User: The target is a MutT-like protein from Symbiobacterium.

Target sequence: MEMAGVFRRERGCARMGRAYAGYPMPSCHALIRDGDRVLLVQRATPPLQGYWGLPGGRVELGETVEQALLREVREETGLQVDIERYLGYIDAIDRDEAGRVRYHYVVHYFTARPAGGSLRAADDAADARWVALSEVGGLPLTDAVQLCLNWDRQEAPPRAGAD

Starting binder sequence: MSAEELEERLFEAFEKLPNPSPEIKRGFAFELDRIREKYGPDSPEALAAIRELGEWYAGEYPSEEMLAILEER

A model of the two together, with the target as the first chain:
């Protein structure tokens, strides 16, 4: 087991939770819509346990970003989706007190539509649910949900690092 | 140390860190609140859950102050 100041995260993508990976890590998430509803997943573990976010996760070696997106959506929600369009990306960069990069995720966001499968929460999510857009404001949401809703309305993406 | 004291000390130590995003800081506070809602403000279960949560966050966002607090009993 790592030293007391370092720990592994067990959820989301394979081989995760390690600080100081030494390279940026790509990830991807989808704003999946069915009419006036969006598909949200509730986080089962820290950080942000209990928050509702977008399905997605890390791109694994050998996958395209789109392949990773389809895999992660199926794993987390049971759904098959058709990717509709690219919304944009952010750089999520954390630095320690010495200025070293602790984490760097390049996070890609897409819209998608349901194309099959049956909705179910994956074993690493506490819940998965269609939520009416009129009701999303009543949930503890990750920032990515609002970001993607804004981008879906065709606003310009924010500059990298504006998270 | 009581669960309430541990919670307050960890929250204050985490709030001082410059690195975690505002979202992460709000998330830590929210998760501490959920523990209190589930187990009450001062129980052995709350204390254990708060310690476990603090260890997750201290591993992700290392801090001498957080680690010192977590080493106390």
């Amino acid at each position: 087991m790592e030293m007391a100041g370092v720990f592994r995260r067990e959820r989301g993508c394979a081989r995760m939770g390690r600080a100081y990976a030494g390279y940026p890590m790509p990830s991807c998430h989808a704003l999946i819509r069915d009419g006036d509803r969006v598909l949200l997943v509730q986080r089962a573990t820290p950080p942000l346990q209990g928050y509702w976010g977008l399905p997605g996760g890390r791109v694994e070696l050998g996958e395209t970003v789109e392949q990773a997106l389809l895999r992660e959506v199926r794993e987390e929600t049971g759904l098959q989706v058709d990717i509709e369009r690219y919304l944009g990306y952010i750089d999520a960069i954390d630095r320690d007190e010495a200025g070293r990069v602790r984490y760097h995720y390049v996070v890609h966001y897409f819209t998608a539509r349901p194309a099959g499968g049956s909705l179910r929460a994956a074993d690493d999510a506490a819940d998965a649910r269609w939520v009416a857009l009129s009701e999303v404001g009543g949930l503890p949401l990750t920032d990515a949900v609002q970001l993607c809703l804004n981008w879906d309305r065709q606003e310009a993406p924010p500059r990298a690092g504006a998270d | 140390m009581s669960a309430e004291e541990l919670e307050e000390r960890l929250f204050e130590a985490f709030e001082k860190l410059p690195n975690p995003s505002p979202e992460i800081k709000r998330g830590f506070a929210f998760e501490l609140d959920r523990i209190r809602e589930k187990y009450g403000p001062d129980s052995p279960e709350a204390l254990a859950a708060i310690r476990e949560l603090g260890e997750w966050y201290a591993g992700e966002y290392p801090s001498e102050e957080m680690l010192a607090i977590l080493e106390e009993r």

Model: All structures and binding outcomes here are model predictions, not experimental findings.

User: What is the expected effect on binding of the binder mutations R26->E and L53->Y?

Model: They are expected to diminish binding greatly. In the starting design, our reference, R26 on helix 2 forms a salt bridge with the target's D143, and L53 on helix 3 rests against the target's P46. The mutant cannot be placed reliably on the target. Glutamate would turn an attraction into a repulsion, and tyrosine may crowd the proline, but their effects cannot be separated.

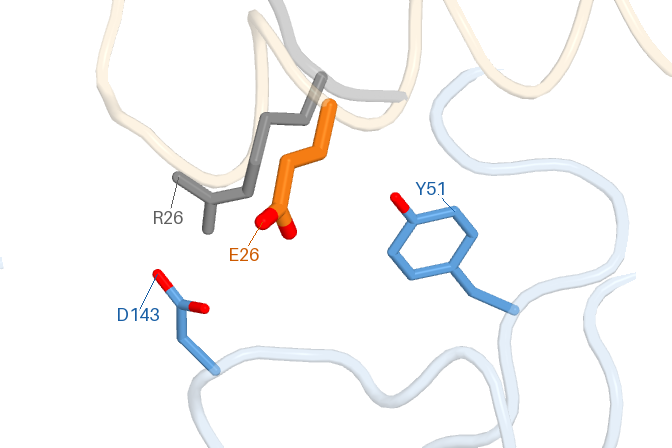
R26->E is overlaid on the reference pose near the target's Y51 and D143, with the old side chain gray, the new one orange and target residues blue. In every panel, a dashed line is a polar contact in that particular model; the text goes by what most predictions agree on, which may be fewer bonds.

User: True or false: the F30->V mutant would outperform the reference in binding the target.

Model: False, it is predicted to underperform badly. F30, on helix 2, lies against the target's strand residues G50 and Y51 and its loop residue P140. With valine, no dependable complex emerges. Glycine leaves room for a broad, flat ring to settle close to the backbone, and a short branched side chain probably cannot cover that surface.

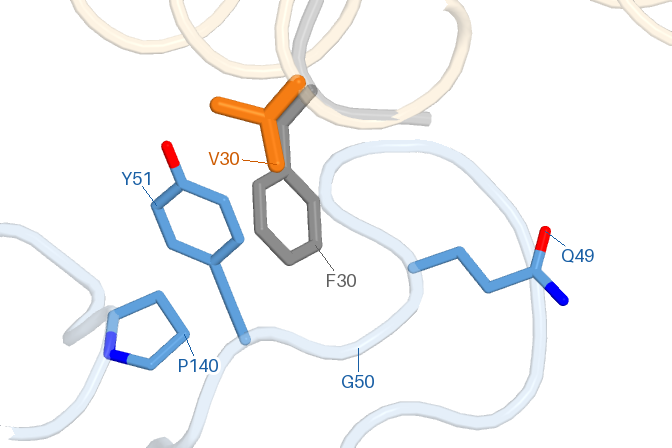
F30->V is shown with the target's Q49, G50, Y51 and P140.

User: Is predicted binding worse or better with E23->M and E60->Q?

Model: Much worse. E23, on helix 2, touches the target's L48 and D143 and hydrogen-bonds to the D143 backbone, despite their like charges. E60, on helix 3, hydrogen-bonds to the target's Y103 and, through its backbone, to R102. The mutant's position is uncertain. Methionine would remove the charge repulsion but is a poor hydrogen-bond partner, though the glutamine could also be responsible.

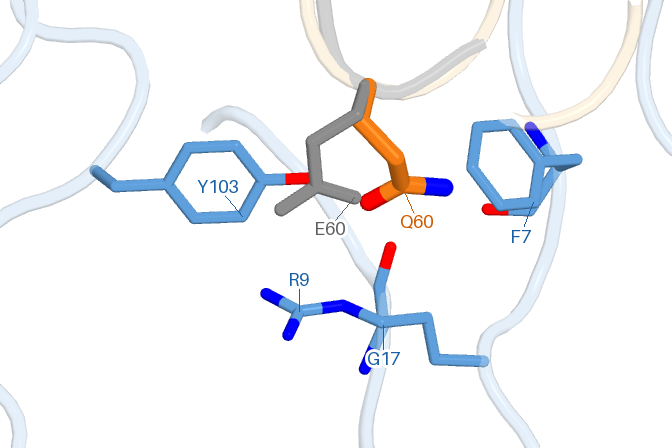
E60->Q is overlaid on the reference pose near the target's F7, R9, G17 and Y103.

User: Gain, loss or no change from E23->D, A58->G and L67->F?

Model: A large predicted loss, with no trustworthy binding arrangement. Aspartate keeps the charge of E23 but may be too short to reach the target's D143 backbone. A58 on helix 3 and L67 on helix 4 make no lasting contact with the target, yet a flexible glycine or a bulky phenylalanine could disturb the binder's own fold.

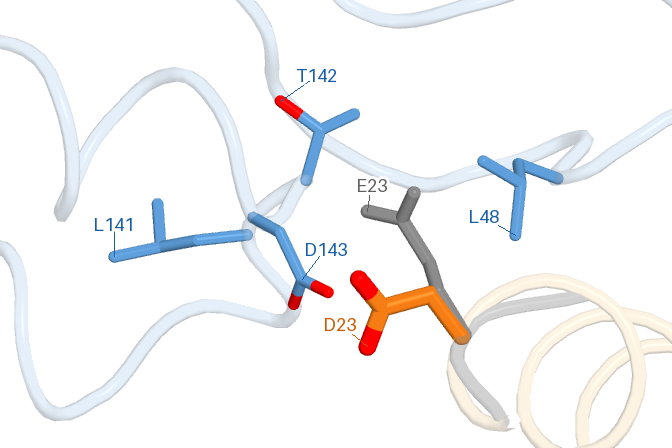
E23->D is overlaid on the reference pose near the target's L48, L141, T142 and D143.

User: What should G27->M, F30->I and P62->L do to binding?

Model: They are expected to weaken it sharply. G27 on helix 2 only brushes the target's L48 and Y51, and P62, in a loop, grazes its R102. The model finds no convincing fit for the mutant. Isoleucine, like valine, lacks the ring that covers the target's G50, Y51 and P140, which suggests that hydrophobicity alone is insufficient, but either companion mutation may contribute.

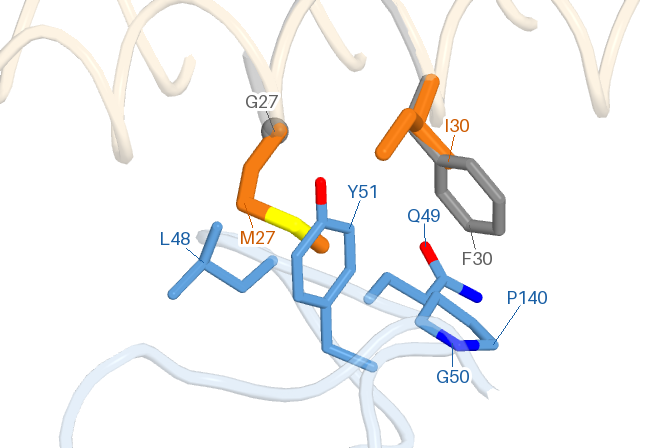
F30->I and G27->M are overlaid on the reference pose near the target's L48, Q49, G50, Y51 and P140.

User: True or false: a mutant with R34->Q and E60->R would outperform the reference.

Model: True, it is predicted to outperform it, and it becomes the reference. R34, on helix 2, hydrogen-bonds to the target's Q49 backbone, whereas Q34 has no persistent target contact. R60 trades the hydrogen bond with the target's Y103 for packing against M16 and Y103, which suits arginine's long chain and flat tip, and it keeps the backbone bond to R102. The binder's Y57 also gains contact with the target's P46, while its Y61 leaves R102. This comparison cannot credit either mutation alone.

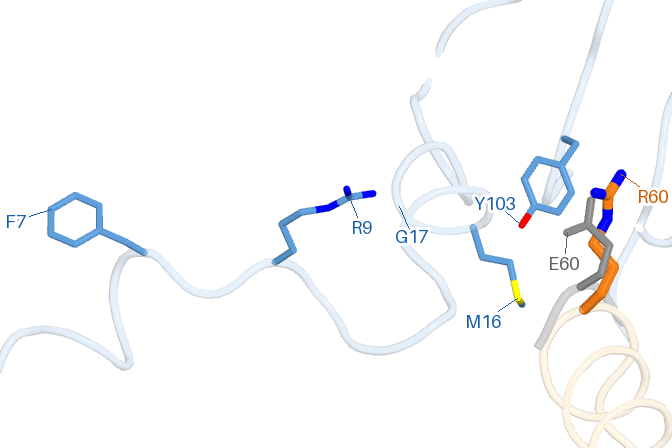
E60->R is shown with the target's F7, R9, M16, G17 and Y103.

User: Does the model make binding worse or better with P18->K and Q34->R?

Model: Far worse. Neither P18, in a binder loop, nor Q34 holds on to the target in the reference, and the mutant has no reliable placement, so contacts do not explain the result. Removing proline could loosen the loop, and both mutations add positive charge.

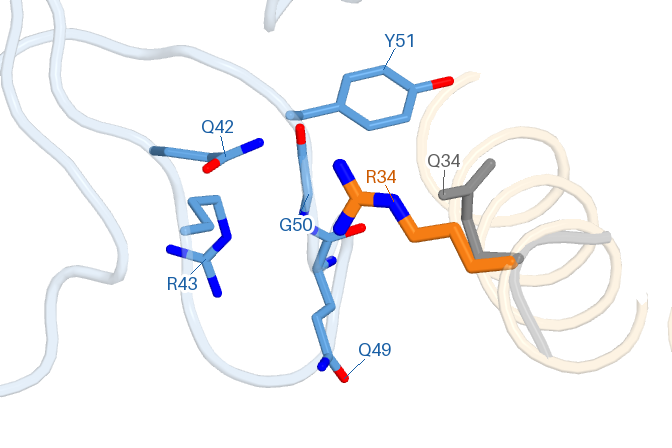
Q34->R is overlaid on the reference pose near the target's Q42, R43, Q49, G50 and Y51.

User: Gain, loss or no change from E31->H and W56->M?

Model: A large loss is predicted. Both residues grip one target loop. E31, on helix 2, touches P46, L48 and Q49 and hydrogen-bonds to the backbone of L48 and Q49, while W56, on helix 3, lies against P46 and P47. The mutant's complex is unresolved. Histidine is a poor stand-in for a carboxylate, and methionine offers no ring for the prolines to stack on, so either could matter.

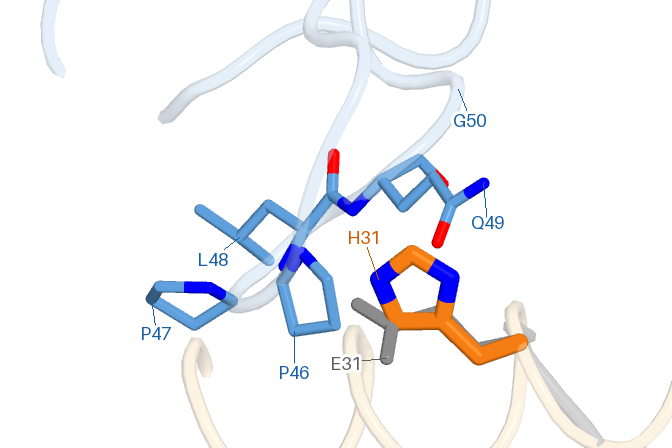
E31->H is overlaid on the reference pose near the target's P46, P47, L48, Q49 and G50.

User: What is the expected effect of Q34->R alone?

Model: It is expected to diminish binding greatly, leaving no credible bound arrangement. Glutamine therefore matters in this reference despite lacking a regular target contact, and the previous loss with R34 need not involve K18. The contacts offer no reason. Arginine at 34 does allow a modelled complex in the starting design, which has E60, so its cost may depend on the accompanying R60.

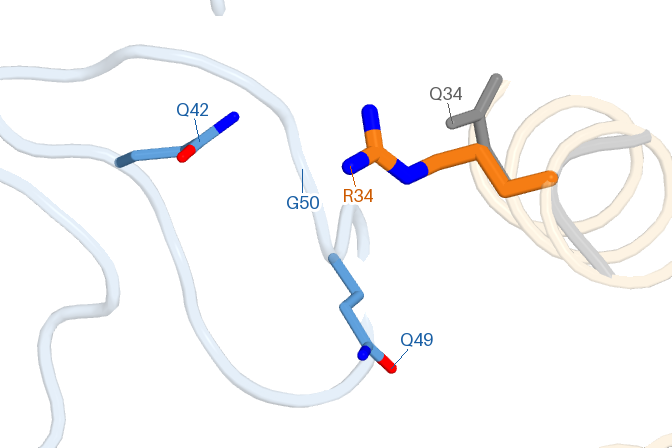
Q34->R is overlaid on the reference pose near the target's Q42, Q49 and G50.

User: True or false: the R60->K mutant would bind better than the reference.

Model: False, it is predicted to fall far short. R60 rests against the target's M16 and Y103 and makes a backbone hydrogen bond to R102, whereas K60 only skims those residues. The charge is unchanged, so the likely difference is shape: lysine lacks arginine's reach and broad guanidinium group.

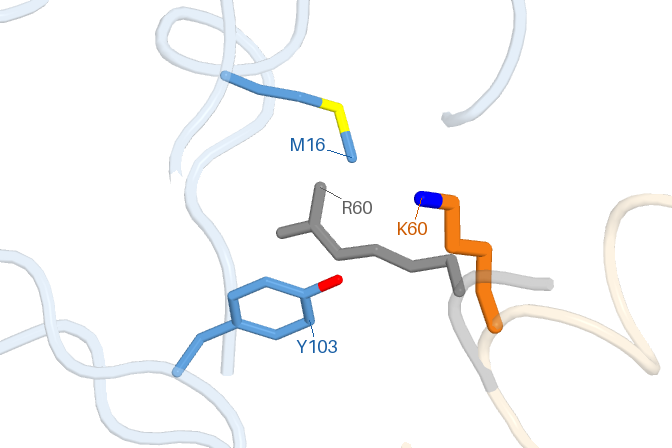
R60->K is shown with the target's M16 and Y103.

User: Is predicted binding worse or better with E23->N, R26->N and W56->I?

Model: Much worse, and the model cannot settle on where the mutant sits. Asparagine is shorter than E23, which reaches the target's D143 backbone, and it cannot replace the salt bridge from R26 to D143. Isoleucine gives up the aromatic face that W56 presents to the target's P46 and P47. Any of these could account for the drop.

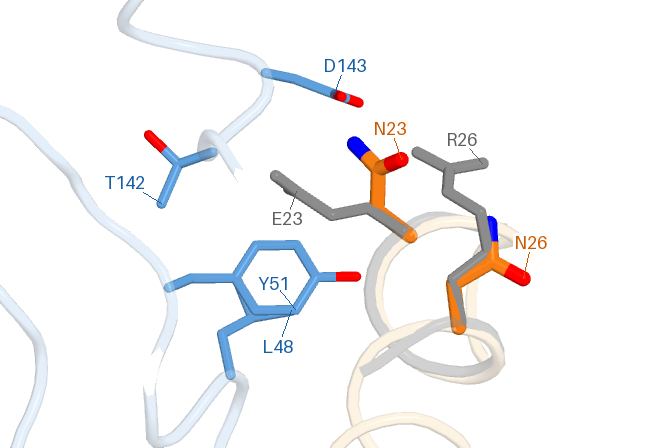
E23->N and R26->N are overlaid on the reference pose near the target's L48, Y51, T142 and D143.

User: Gain, loss or no change from E31->L, L53->F and G59->T?

Model: A large predicted loss, again without a dependable complex. A leucine side chain cannot make the hydrogen bonds that E31 forms with the target's L48 and Q49 backbone. Phenylalanine may be too bulky where L53 meets the target's P46. G59, on helix 3, has no sustained target contact. No single cause is isolated.

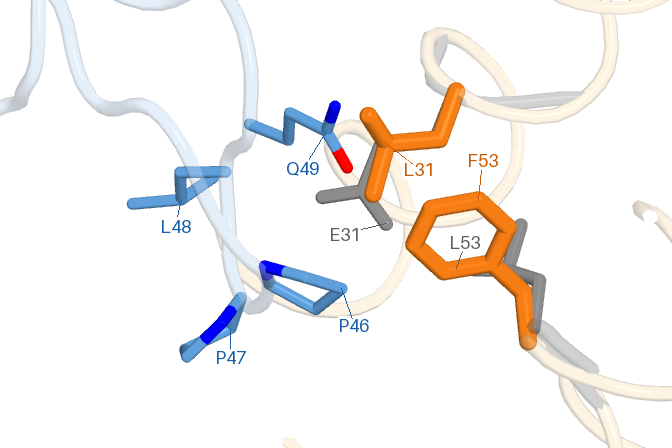
E31->L and L53->F are overlaid on the reference pose near the target's P46, P47, L48 and Q49.

User: How are L17->R, P18->K and R60->E expected to affect binding?

Model: They are expected to enhance it, and this mutant becomes the reference. L17 and P18, in a binder loop, have no regular target partner. Now R17 lies against the target's E97 and forms a salt bridge with it, while K18 grazes it. E60 gives up packing with the target's M16 and Y103 but forms a salt bridge with R102 and keeps the backbone bond.

The binder's N19 loses its hydrogen bond to the target's R95 backbone and gains one to E97. Its I24 adds contact with L48, and its Y61 returns to R102. Complementary charges plausibly explain the gain, though the mutations share the credit.

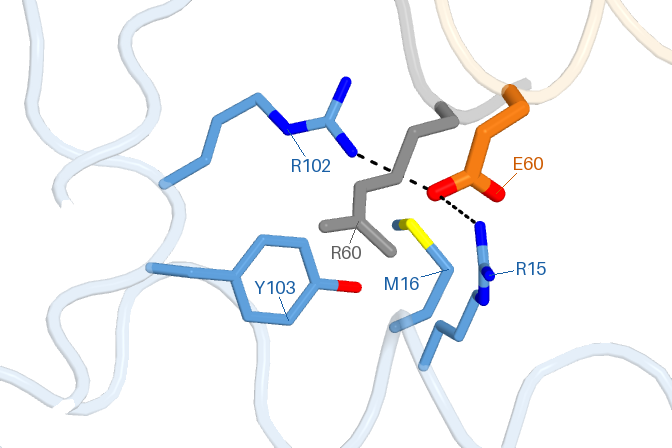
R60->E is shown with the target's R15, M16, R102 and Y103.

User: True or false: a mutant with R17->N, E31->D and E60->A would outperform the reference.

Model: False, it is predicted to do far worse, with no reliable placement. N17 and A60 lack the charges for salt bridges with the target's E97 and R102. D31 keeps its charge but may fall short of the target's L48 and Q49 backbone. Their individual costs are unknown.

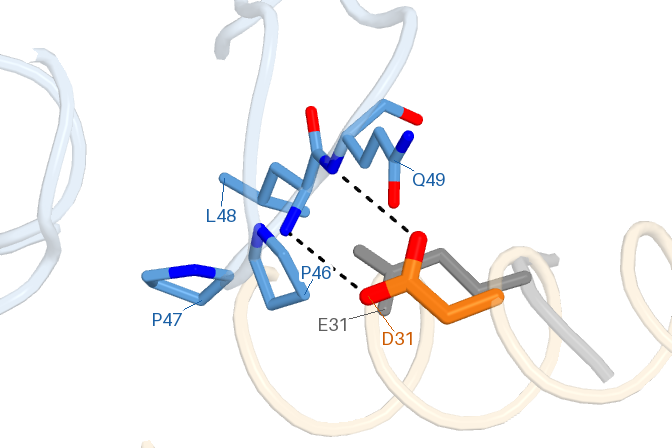
E31->D is shown with the target's P46, P47, L48 and Q49.

User: Is modelled binding worse or better with E23->P, R26->E and W56->F?

Model: Far worse, and the bound arrangement is uncertain. Proline cannot reproduce the hydrogen bond from E23 to the target's D143 backbone, and E26 would put a like charge where R26 pairs with D143. Phenylalanine offers the target's P46 and P47 a smaller ring than W56 does, but in this company its adequacy cannot be judged.

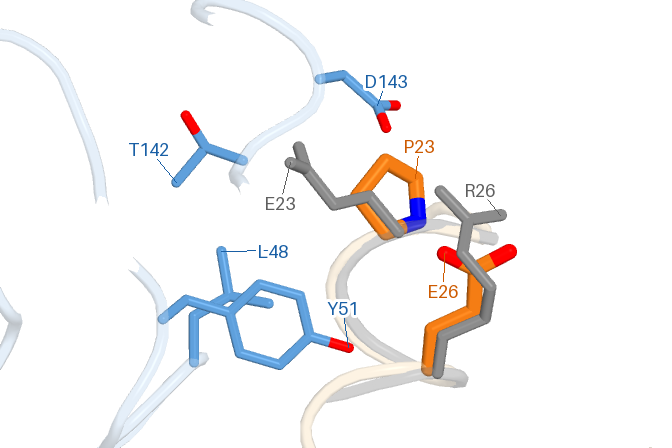
E23->P and R26->E are overlaid on the reference pose near the target's L48, Y51, T142 and D143.

User: Gain, loss or no change from E7->K?

Model: A predicted gain, so this mutant becomes the reference. Position 7 is on helix 1, and neither glutamate nor lysine keeps contact with the target there, so contacts do not explain the improvement. An indirect effect on the binder's charge balance or helix stability is possible.

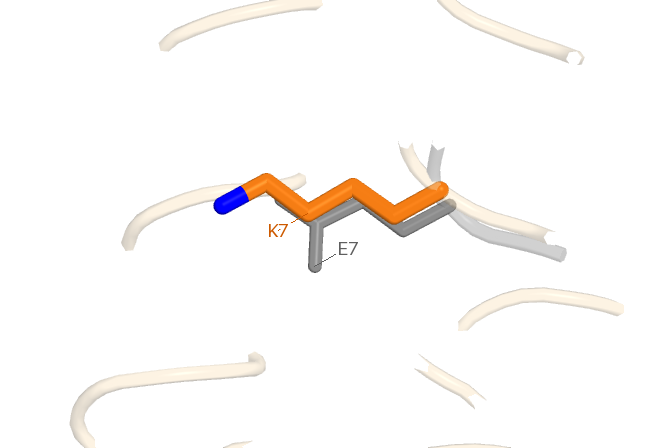
E7->K is shown with no target residue close enough to be drawn.

User: Which design is best overall?

Model: The current reference, which carries E7->K, L17->R, P18->K and R34->Q, with position 60 back at glutamate. It is predicted to bind far better than the starting design, and its modelled interface is confident.

Final binder sequence: MSAEELKERLFEAFEKRKNPSPEIKRGFAFELDQIREKYGPDSPEALAAIRELGEWYAGEYPSEEMLAILEER

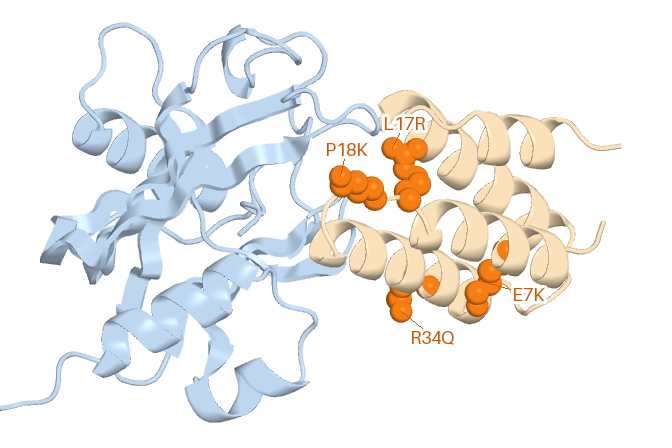
The whole final complex shows the target in pale blue and the binder in pale orange, with side chains that differ from the start as orange spheres.

User: What does this target want from a binder?

Model: The predictions favor an aromatic F30 over the target's G50, Y51 and P140. Around the target's P46 to Q49 loop, they favor hydrophobic packing from I24, L53, W56 and Y57, with E31 long enough to hydrogen-bond to the backbone.

They also favor matched charges: the binder's R17 with the target's E97, R26 with D143, and E60 with R102, which the binder's Y61 also touches. The binder's E23 bonds to the D143 backbone, while K18 and N19 use their backbones to bond to E97. Q34 and K7 are favored for reasons the contacts leave open.

The clearest things to avoid are valine at 30, lysine at 60, and arginine at 34 alongside R60, each a large predicted loss as a single mutation. Replacing E23, R26, E31, L53 or W56 also looks risky, although that evidence comes only from combined mutations.